# Reading the interface of a minibinder for ATP synthase subunit delta

The starting design is a 63-residue minibinder that lays two helices and an N-terminal loop against its target, the delta subunit of the mitochondrial ATP synthase F(1) complex from Eumetazoa. All structures and binding effects here are computed, not measured.

Target sequence: MAAIRSMSRLLTSRSLSSTAKRCYSEEMNFTFASGNQIFYDGKSVKQVDVPSFSGSFGILPKHVPTLAVLRPGVVSVYENEGAVKKIFVSSGTVTINDDSSVQIIAEEAHPVENIDLSAARDLLSKAQSQLSSAANDQAKAEAEIAIEVGEALVKAAE

Starting binder sequence: QGIYGAIPEEKMLEPFRKFTKEVDRLFRLYRSGEISKEEYFRLYREAMRQFRRDMIEEYIKAQ

Here is the predicted structure of the unmutated complex.
């Protein structure tokens, strides 16, 4: 008799806790980091727009699980309070999980407002020289990526 | 068009599968507390470098 009543109380308490937690899960849990800076660490956001090789696409809650390579370009983060942050990425990936968590990992990333146009043009020029000096196919491919990054960085800063 | 846009989509599948498997492994280690957040990002960057190398190799083959 006593064992049956104890089980009933445990089941009721546990069920209520689980239900309450799930009612708040309509937002994305977003992580965005570069090799030396974390811009978002498990933060709730409304939408993230990413540049991929097939064009920019938007990420909303309940997006299908996806792994995509990012092209050099601007990531737009739509925060819950209405602010939009624009962050340039040189390269990276986005992972979209079935629980609506999203992770962006970039090699280099810079808030667009922090980009120095003159420095961006210098980087592009150096990448073009790197291509001229490339001794093998690997070095040539690395230089071509650097040119794409430099061109996108200049475009973002203009 | 960018370098990755020149790689046929079907040639990107194996590099994606390899990278996804590694990221899933690292995420589990991070969630279990076996590695720190900083170690997770460091190891993720190492996986990204390997993924970039794999994609460049596919690009060179497509030329």

The binder's first helix rests on target strand residues Leu67, Val69 and Thr93. Its second helix runs from target Gly35 and Ile38, past Ile105 and Glu107, to a target helix bearing Asp137, Glu142 and Ile145. The binder's loop also meets that helix.

Each design mutates the binder and is compared with the baseline, the best design so far.

## Design 1: Arg45→Lys

Arg45, in the second helix, lies against target Gly35 and hydrogen-bonds to its backbone. What happens when lysine supplies the positive charge?

Prediction: The design ranks about the same, and Arg45 stays. Lysine only grazes Gly35, and binder Tyr4, Met48 and Phe51 lose contacts. This hydrogen bond appears dispensable, at least with lysine here.

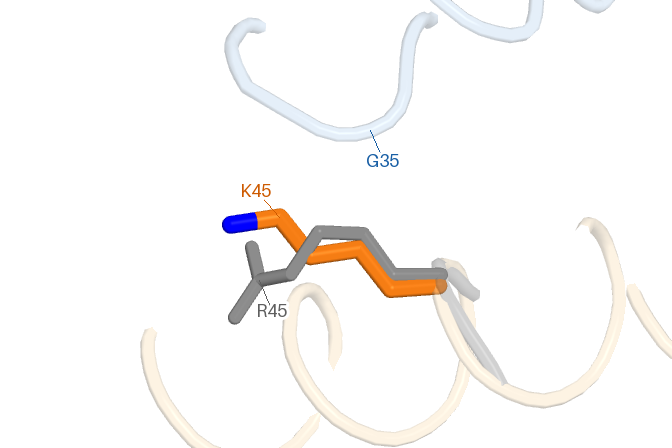
Arg45→Lys beside target Gly35, with the old side chain in gray, the new in orange and the target in blue. These views use one predicted model apiece and draw its polar contacts as dashes; the discussion ignores those that don't recur across predictions.

## Design 2: Phe16→Ala

Phe16, in the first helix, covers target Leu67 and Val69. What follows from trimming it to a methyl group?

Prediction: This design is predicted to bind far more tightly and becomes the baseline. Ala16 still touches Leu67, and binder Thr20 gains target Ile105, while Tyr4 loses target Val69 and Met48 loses Ile105. The ring may have crowded the interface, so that a small side chain lets the helix settle better.

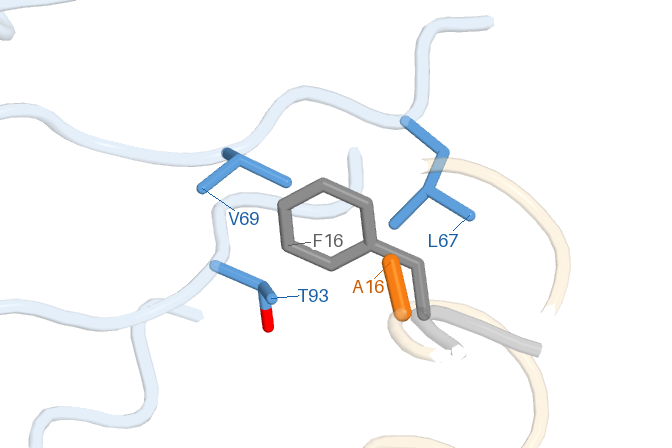
Phe16→Ala with target Leu67, Val69 and Thr93.

## Design 3: Arg52→Ala

Arg52, in the second helix, forms a salt bridge with target Glu107. How does alanine fare in its place?

Prediction: The mutation is expected to reduce affinity greatly, so Arg52 remains. Ala52 makes no lasting contact with the target. Binder Phe51 and Ile60 gain some packing, which apparently cannot replace the charge pair.

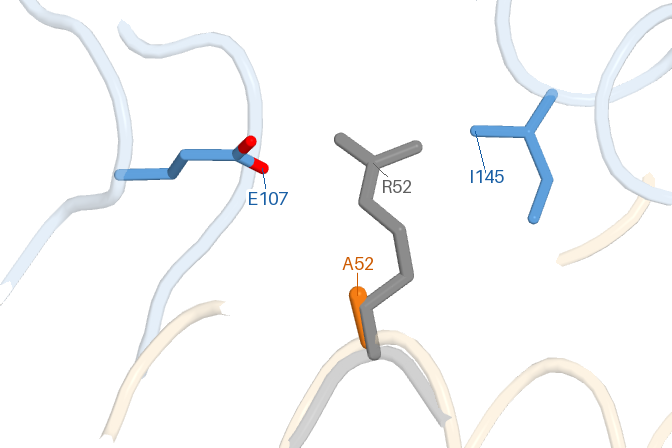
Arg52→Ala with target Glu107 and Ile145.

## Design 4: Arg52→Asn

Asparagine is polar but neutral. What if it replaces Arg52 opposite target Glu107?

Prediction: Predicted binding is reduced, and the baseline holds. Asn52 hydrogen-bonds to Glu107, while binder Ile56 loses target Ala141 and Glu142. Both substitutions suggest that this acidic patch prefers arginine's charge and reach.

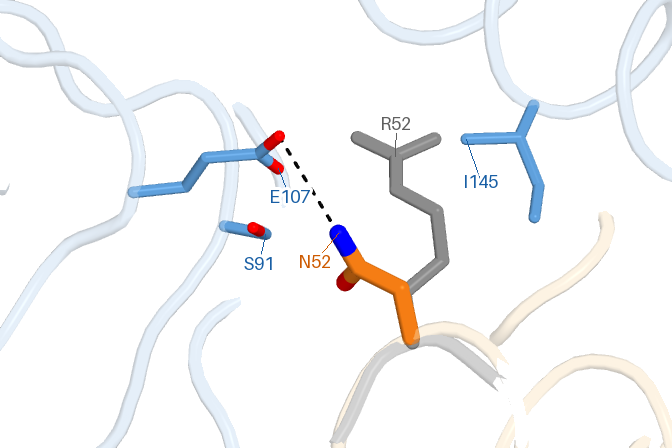
Arg52→Asn with target Ser91, Glu107 and Ile145.

## Design 5: Phe41→Ile

In the baseline, second-helix Phe41 spreads across target Gly35, Asn36, Gln37 and Ile38. Does it matter if branched isoleucine replaces the ring?

Prediction: The design ranks worse, and Phe41 is kept. Ile41 merely brushes Gly35, and binder Arg45 loses its hold there, although Tyr4 regains target Val69. A broad, flat ring probably covers this stretch better than a shorter aliphatic group.

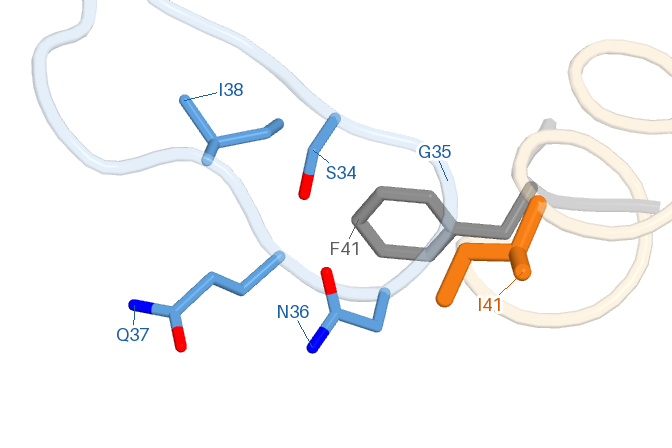
Phe41→Ile with target Ser34 through Ile38.

## Design 6: Tyr44→Trp

Tyr44, in the second helix, sits against target Ala33, Ser34, Gly35, Ile105 and Ala106, hydrogen-bonding to both alanine backbones. What does a larger ring do?

Prediction: The variant is predicted to bind more weakly and is set aside. Trp44 reaches target Glu107 but gives up Ala33 and the hydrogen bonds. Binder Thr20 and Arg45 lose packing, and Arg31 loses its salt bridge to target Asp41. These scattered losses suggest that the extra bulk disturbs how the helices sit.

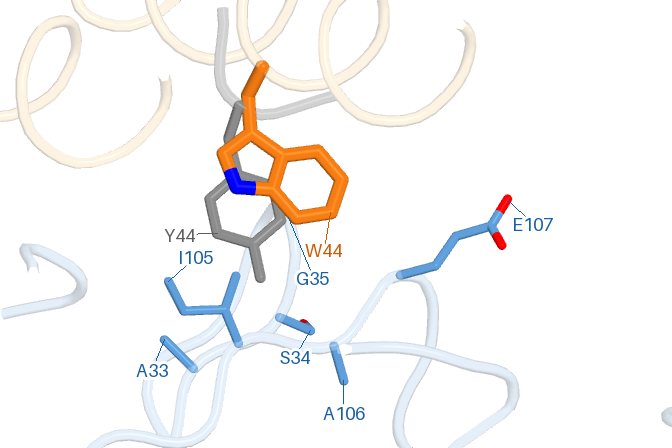
Tyr44→Trp with target Ala33 through Gly35 and Ile105 through Glu107.

## Design 7: Arg45→Leu

Arg45 still meets the backbone of target Gly35. How does hydrophobic leucine compare?

Prediction: Leucine is expected to reduce affinity, so arginine stays. Leu45 finds no stable partner, and binder Ile3 loses target Ala141 and Glu144. Since lysine is tolerated, a long, positively charged side chain may matter more than the hydrogen bond.

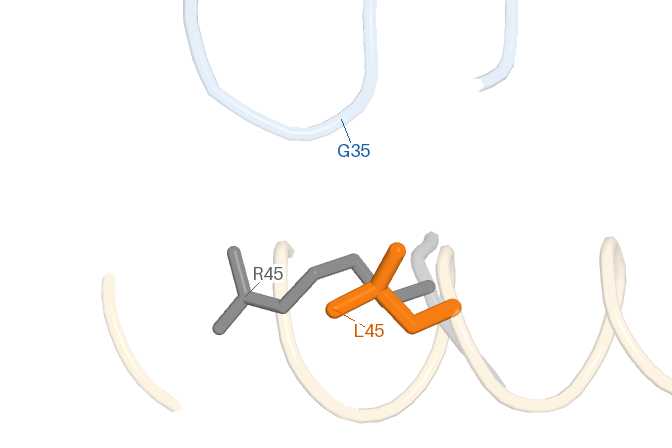
Arg45→Leu beside target Gly35.

## Design 8: Ile56→Asn

Ile56, late in the second helix, leans on target Ala141, Glu142 and Ile145. What comes of making it polar?

Prediction: Predicted binding is essentially unchanged, and Ile56 remains. Asn56 keeps Ala141, loses Ile145 and hydrogen-bonds to Glu142. Binder Arg52 adds a salt bridge to Glu142, Ile60 gains packing and Ile3 loses some. Polar gains plausibly offset the hydrophobic losses.

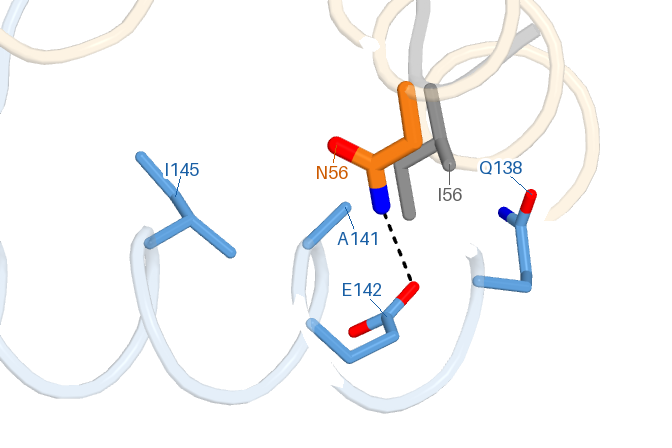
Ile56→Asn with target Gln138, Ala141, Glu142 and Ile145.

## Design 9: Phe51→Tyr

Phe51, in the second helix, contacts target Val69 and Thr93. What is the effect of adding a hydroxyl?

Prediction: The two designs rank about level, so the baseline stands. Tyr51 keeps Thr93 but loses Val69, and binder Ile3 and Met48 shed some packing. The hydroxyl finds no hydrogen-bond partner on the target and seems to offer little.

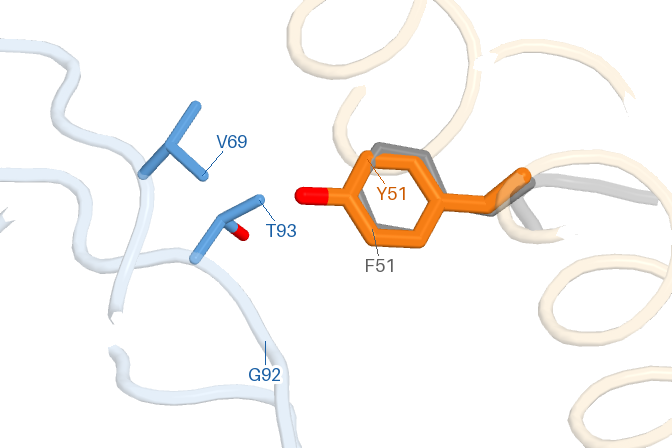
Phe51→Tyr with target Val69, Gly92 and Thr93.

## Design 10: Tyr4→Phe

Tyr4, in the binder's loop, touches target Phe53 and Ile145 in this baseline. What if its hydroxyl is removed?

Prediction: Expected affinity hardly changes, and Tyr4 is retained. Phe4 adds target Arg71, Pro72 and Glu148, with a backbone hydrogen bond to the last. Binder Ile3 and Glu9 also gain contacts, while Phe19 loses target Thr93. The added contacts do not explain the level result.

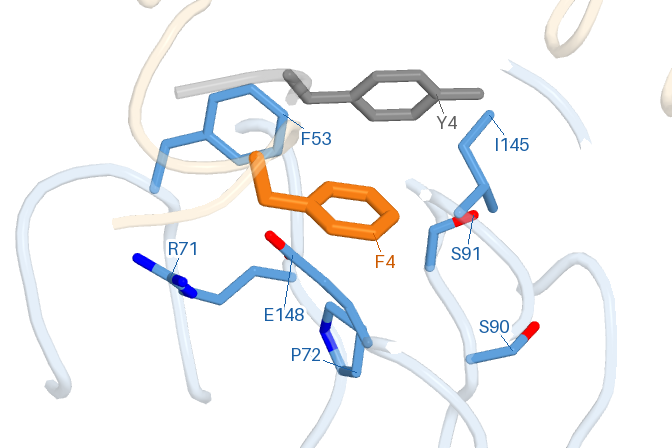
Tyr4→Phe with target Phe53, Arg71, Pro72, Ile145 and Glu148.

## Design 11: Met55→Leu

Met55, in the second helix, reaches target Val69. How does leucine, similar in size but branched, perform?

Prediction: It is predicted to bind worse, and Met55 stays. Leu55 has no persistent target contact, and nothing changes elsewhere. Methionine's longer, flexible chain probably spans a gap that leucine cannot.

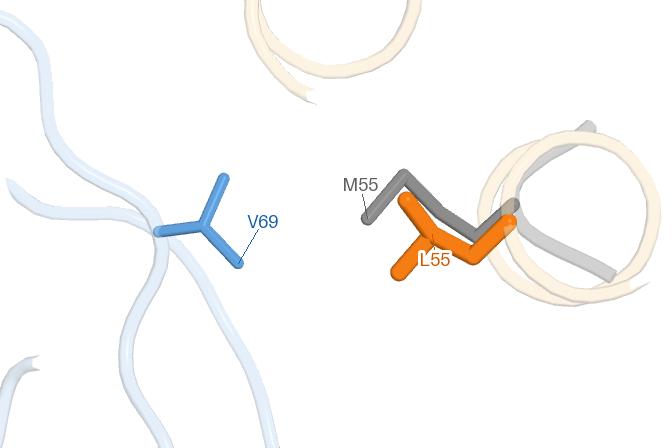
Met55→Leu beside target Val69.

## Design 12: Phe19→Val

Phe19, in the first helix, lies on target Thr93 and Ile105. What happens with the smaller valine?

Prediction: Predicted binding is improved, and Val19 joins Ala16 in the baseline. Valine keeps only Ile105, which binder Met48 now touches and Thr20 no longer does. As at position 16, less bulk may help the helix fit against the target's strands.

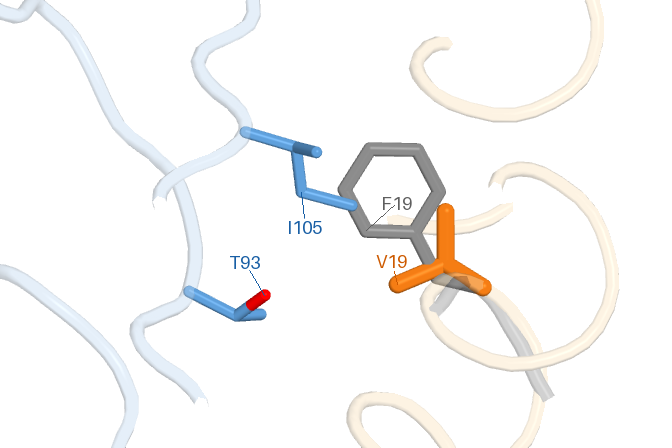
Phe19→Val with target Thr93 and Ile105.

## Design 13: Phe27→Trp

Phe27, further along the first helix, only skims target Ile38 and Asp41. Does tryptophan's longer reach make a difference?

Prediction: The ranking is about the same, so Phe27 is kept. Trp27 does settle against both residues, but this added contact apparently contributes little.

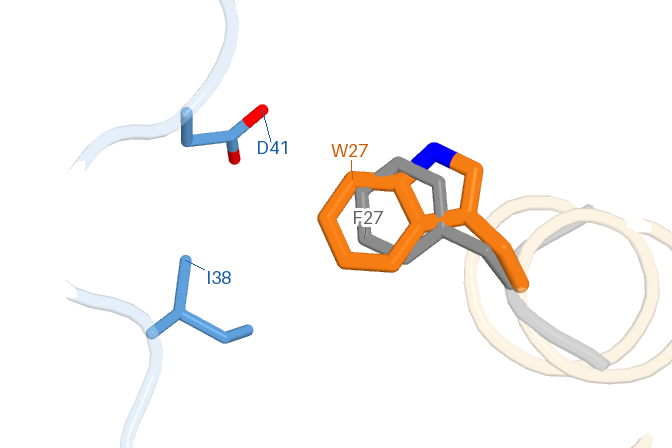
Phe27→Trp with target Ile38 and Asp41.

## Design 14: Tyr44→Phe

Tyr44 hydrogen-bonds to the backbones of target Ala33 and Ala106. What if the ring stays and the hydroxyl goes?

Prediction: The design is predicted to bind about as well, and the baseline keeps Tyr44. Phe44 loses the bonds but preserves the packing on target Ala33, Ser34, Gly35 and Ile105. Ring fit therefore seems to matter most, which points to size or shape as tryptophan's problem.

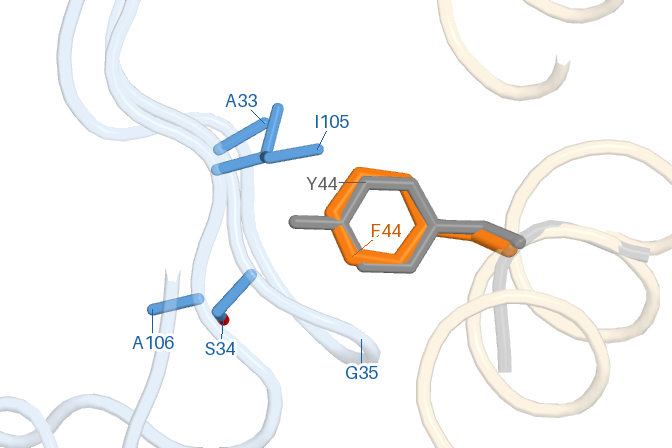
Tyr44→Phe with target Ala33 through Gly35, Ile105 and Ala106.

## Design 15: Ile3→Phe

Ile3, in the loop, rests on target Ala141 and Ile145 and makes a backbone hydrogen bond to Glu148. How does an aromatic ring fare here?

Prediction: The mutation is expected to enhance affinity and enters the baseline. Phe3 keeps those contacts and adds target Glu144, as does binder Tyr59. Tyr4 trades target Ile145 for Pro72, while Met48 loses target Ile105 and Met55 loses Val69. Fuller coverage of the target helix likely outweighs the losses.

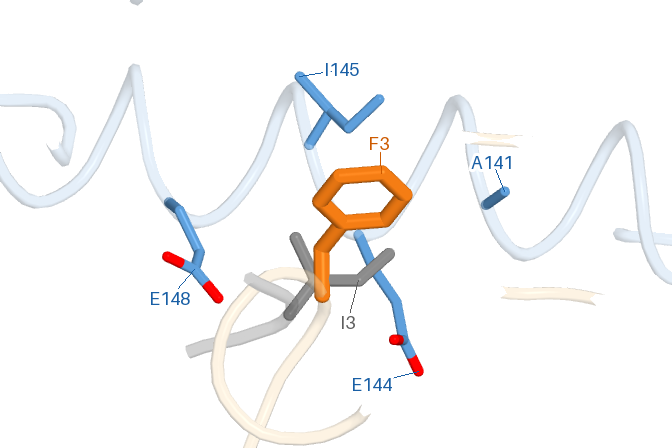
Ile3→Phe with target Ala141, Glu144, Ile145 and Glu148.

## Design 16: Tyr40→Trp

Tyr40, in the second helix, scarcely reaches target Ala33 and Ile38. What does tryptophan change?

Prediction: Predicted binding stays much the same, and Tyr40 remains. Trp40 is just as marginal, although binder Met48 regains target Ile105. The position seems peripheral to the interface.

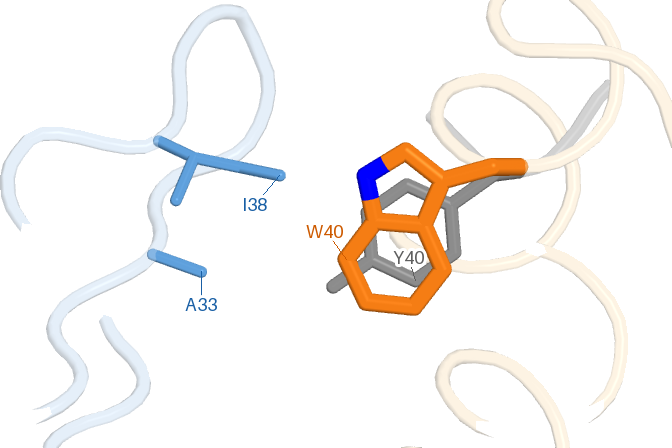
Tyr40→Trp with target Ala33 and Ile38.

## Design 17: Tyr4→Phe beside Phe3

Tyr4 now contacts target Val69, Arg71 and Pro72, with a backbone hydrogen bond to Glu148. What does removing its hydroxyl do in this setting?

Prediction: The design again ranks about even, so Tyr4 stays. Phe4 keeps Arg71 and Pro72 and packs against target Phe53, Ile145 and Glu148, but loses Val69 and the hydrogen bond. Binder Phe3 loses target Ala141. Either ring appears to serve.

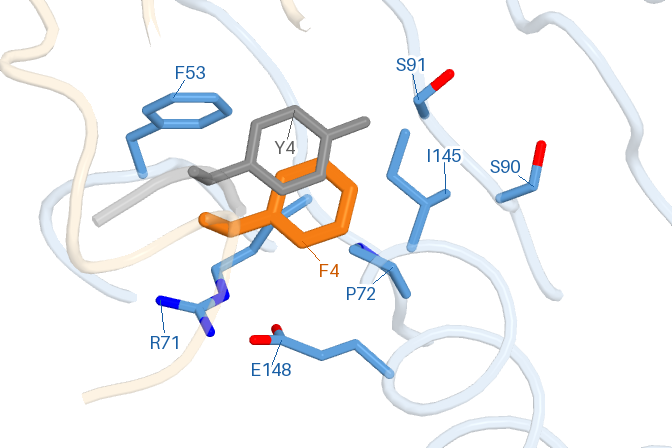
Tyr4→Phe with target Phe53, Arg71, Pro72, Ile145 and Glu148.

## The best design: Ile3→Phe + Phe16→Ala + Phe19→Val

Design 15 carries these three mutations and is predicted to bind far better than the starting design.

Final binder sequence: QGFYGAIPEEKMLEPARKVTKEVDRLFRLYRSGEISKEEYFRLYREAMRQFRRDMIEEYIKAQ

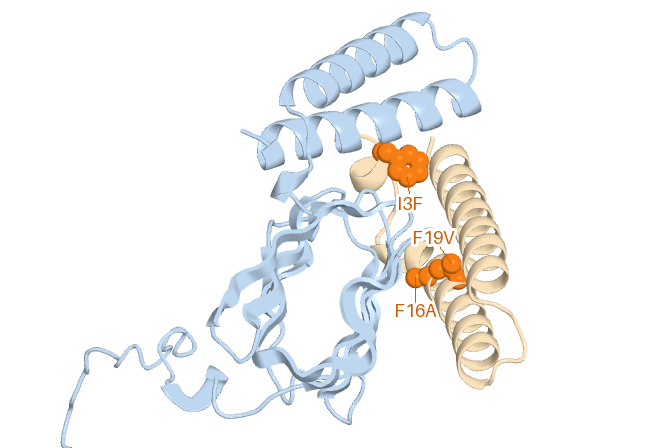
The final complex, with the target in pale blue, the binder in pale orange and the side chains of Phe3, Ala16 and Val19 as orange spheres.

## What does this target want from a binder?

The predictions favor small hydrophobic residues where the first helix meets the target's strands: alanine at binder position 16, against target Leu67, and valine at 19, against target Ile105. In the loop, they favor phenylalanine at 3, over the target helix.

On the second helix, they favor Arg52 opposite target Glu107, Phe41 across target Gly35 through Ile38, and tyrosine or phenylalanine at 44. Position 45 accepts arginine or lysine. Methionine outranks leucine at 55, although its target contact is absent from the final design. The swaps tried at 4, 27, 40, 51 and 56 make little predicted difference, even when they add contacts.

The predictions argue against phenylalanine at 16 or 19, isoleucine at 41, tryptophan at 44, leucine at 45 or 55, and a short, neutral side chain at 52.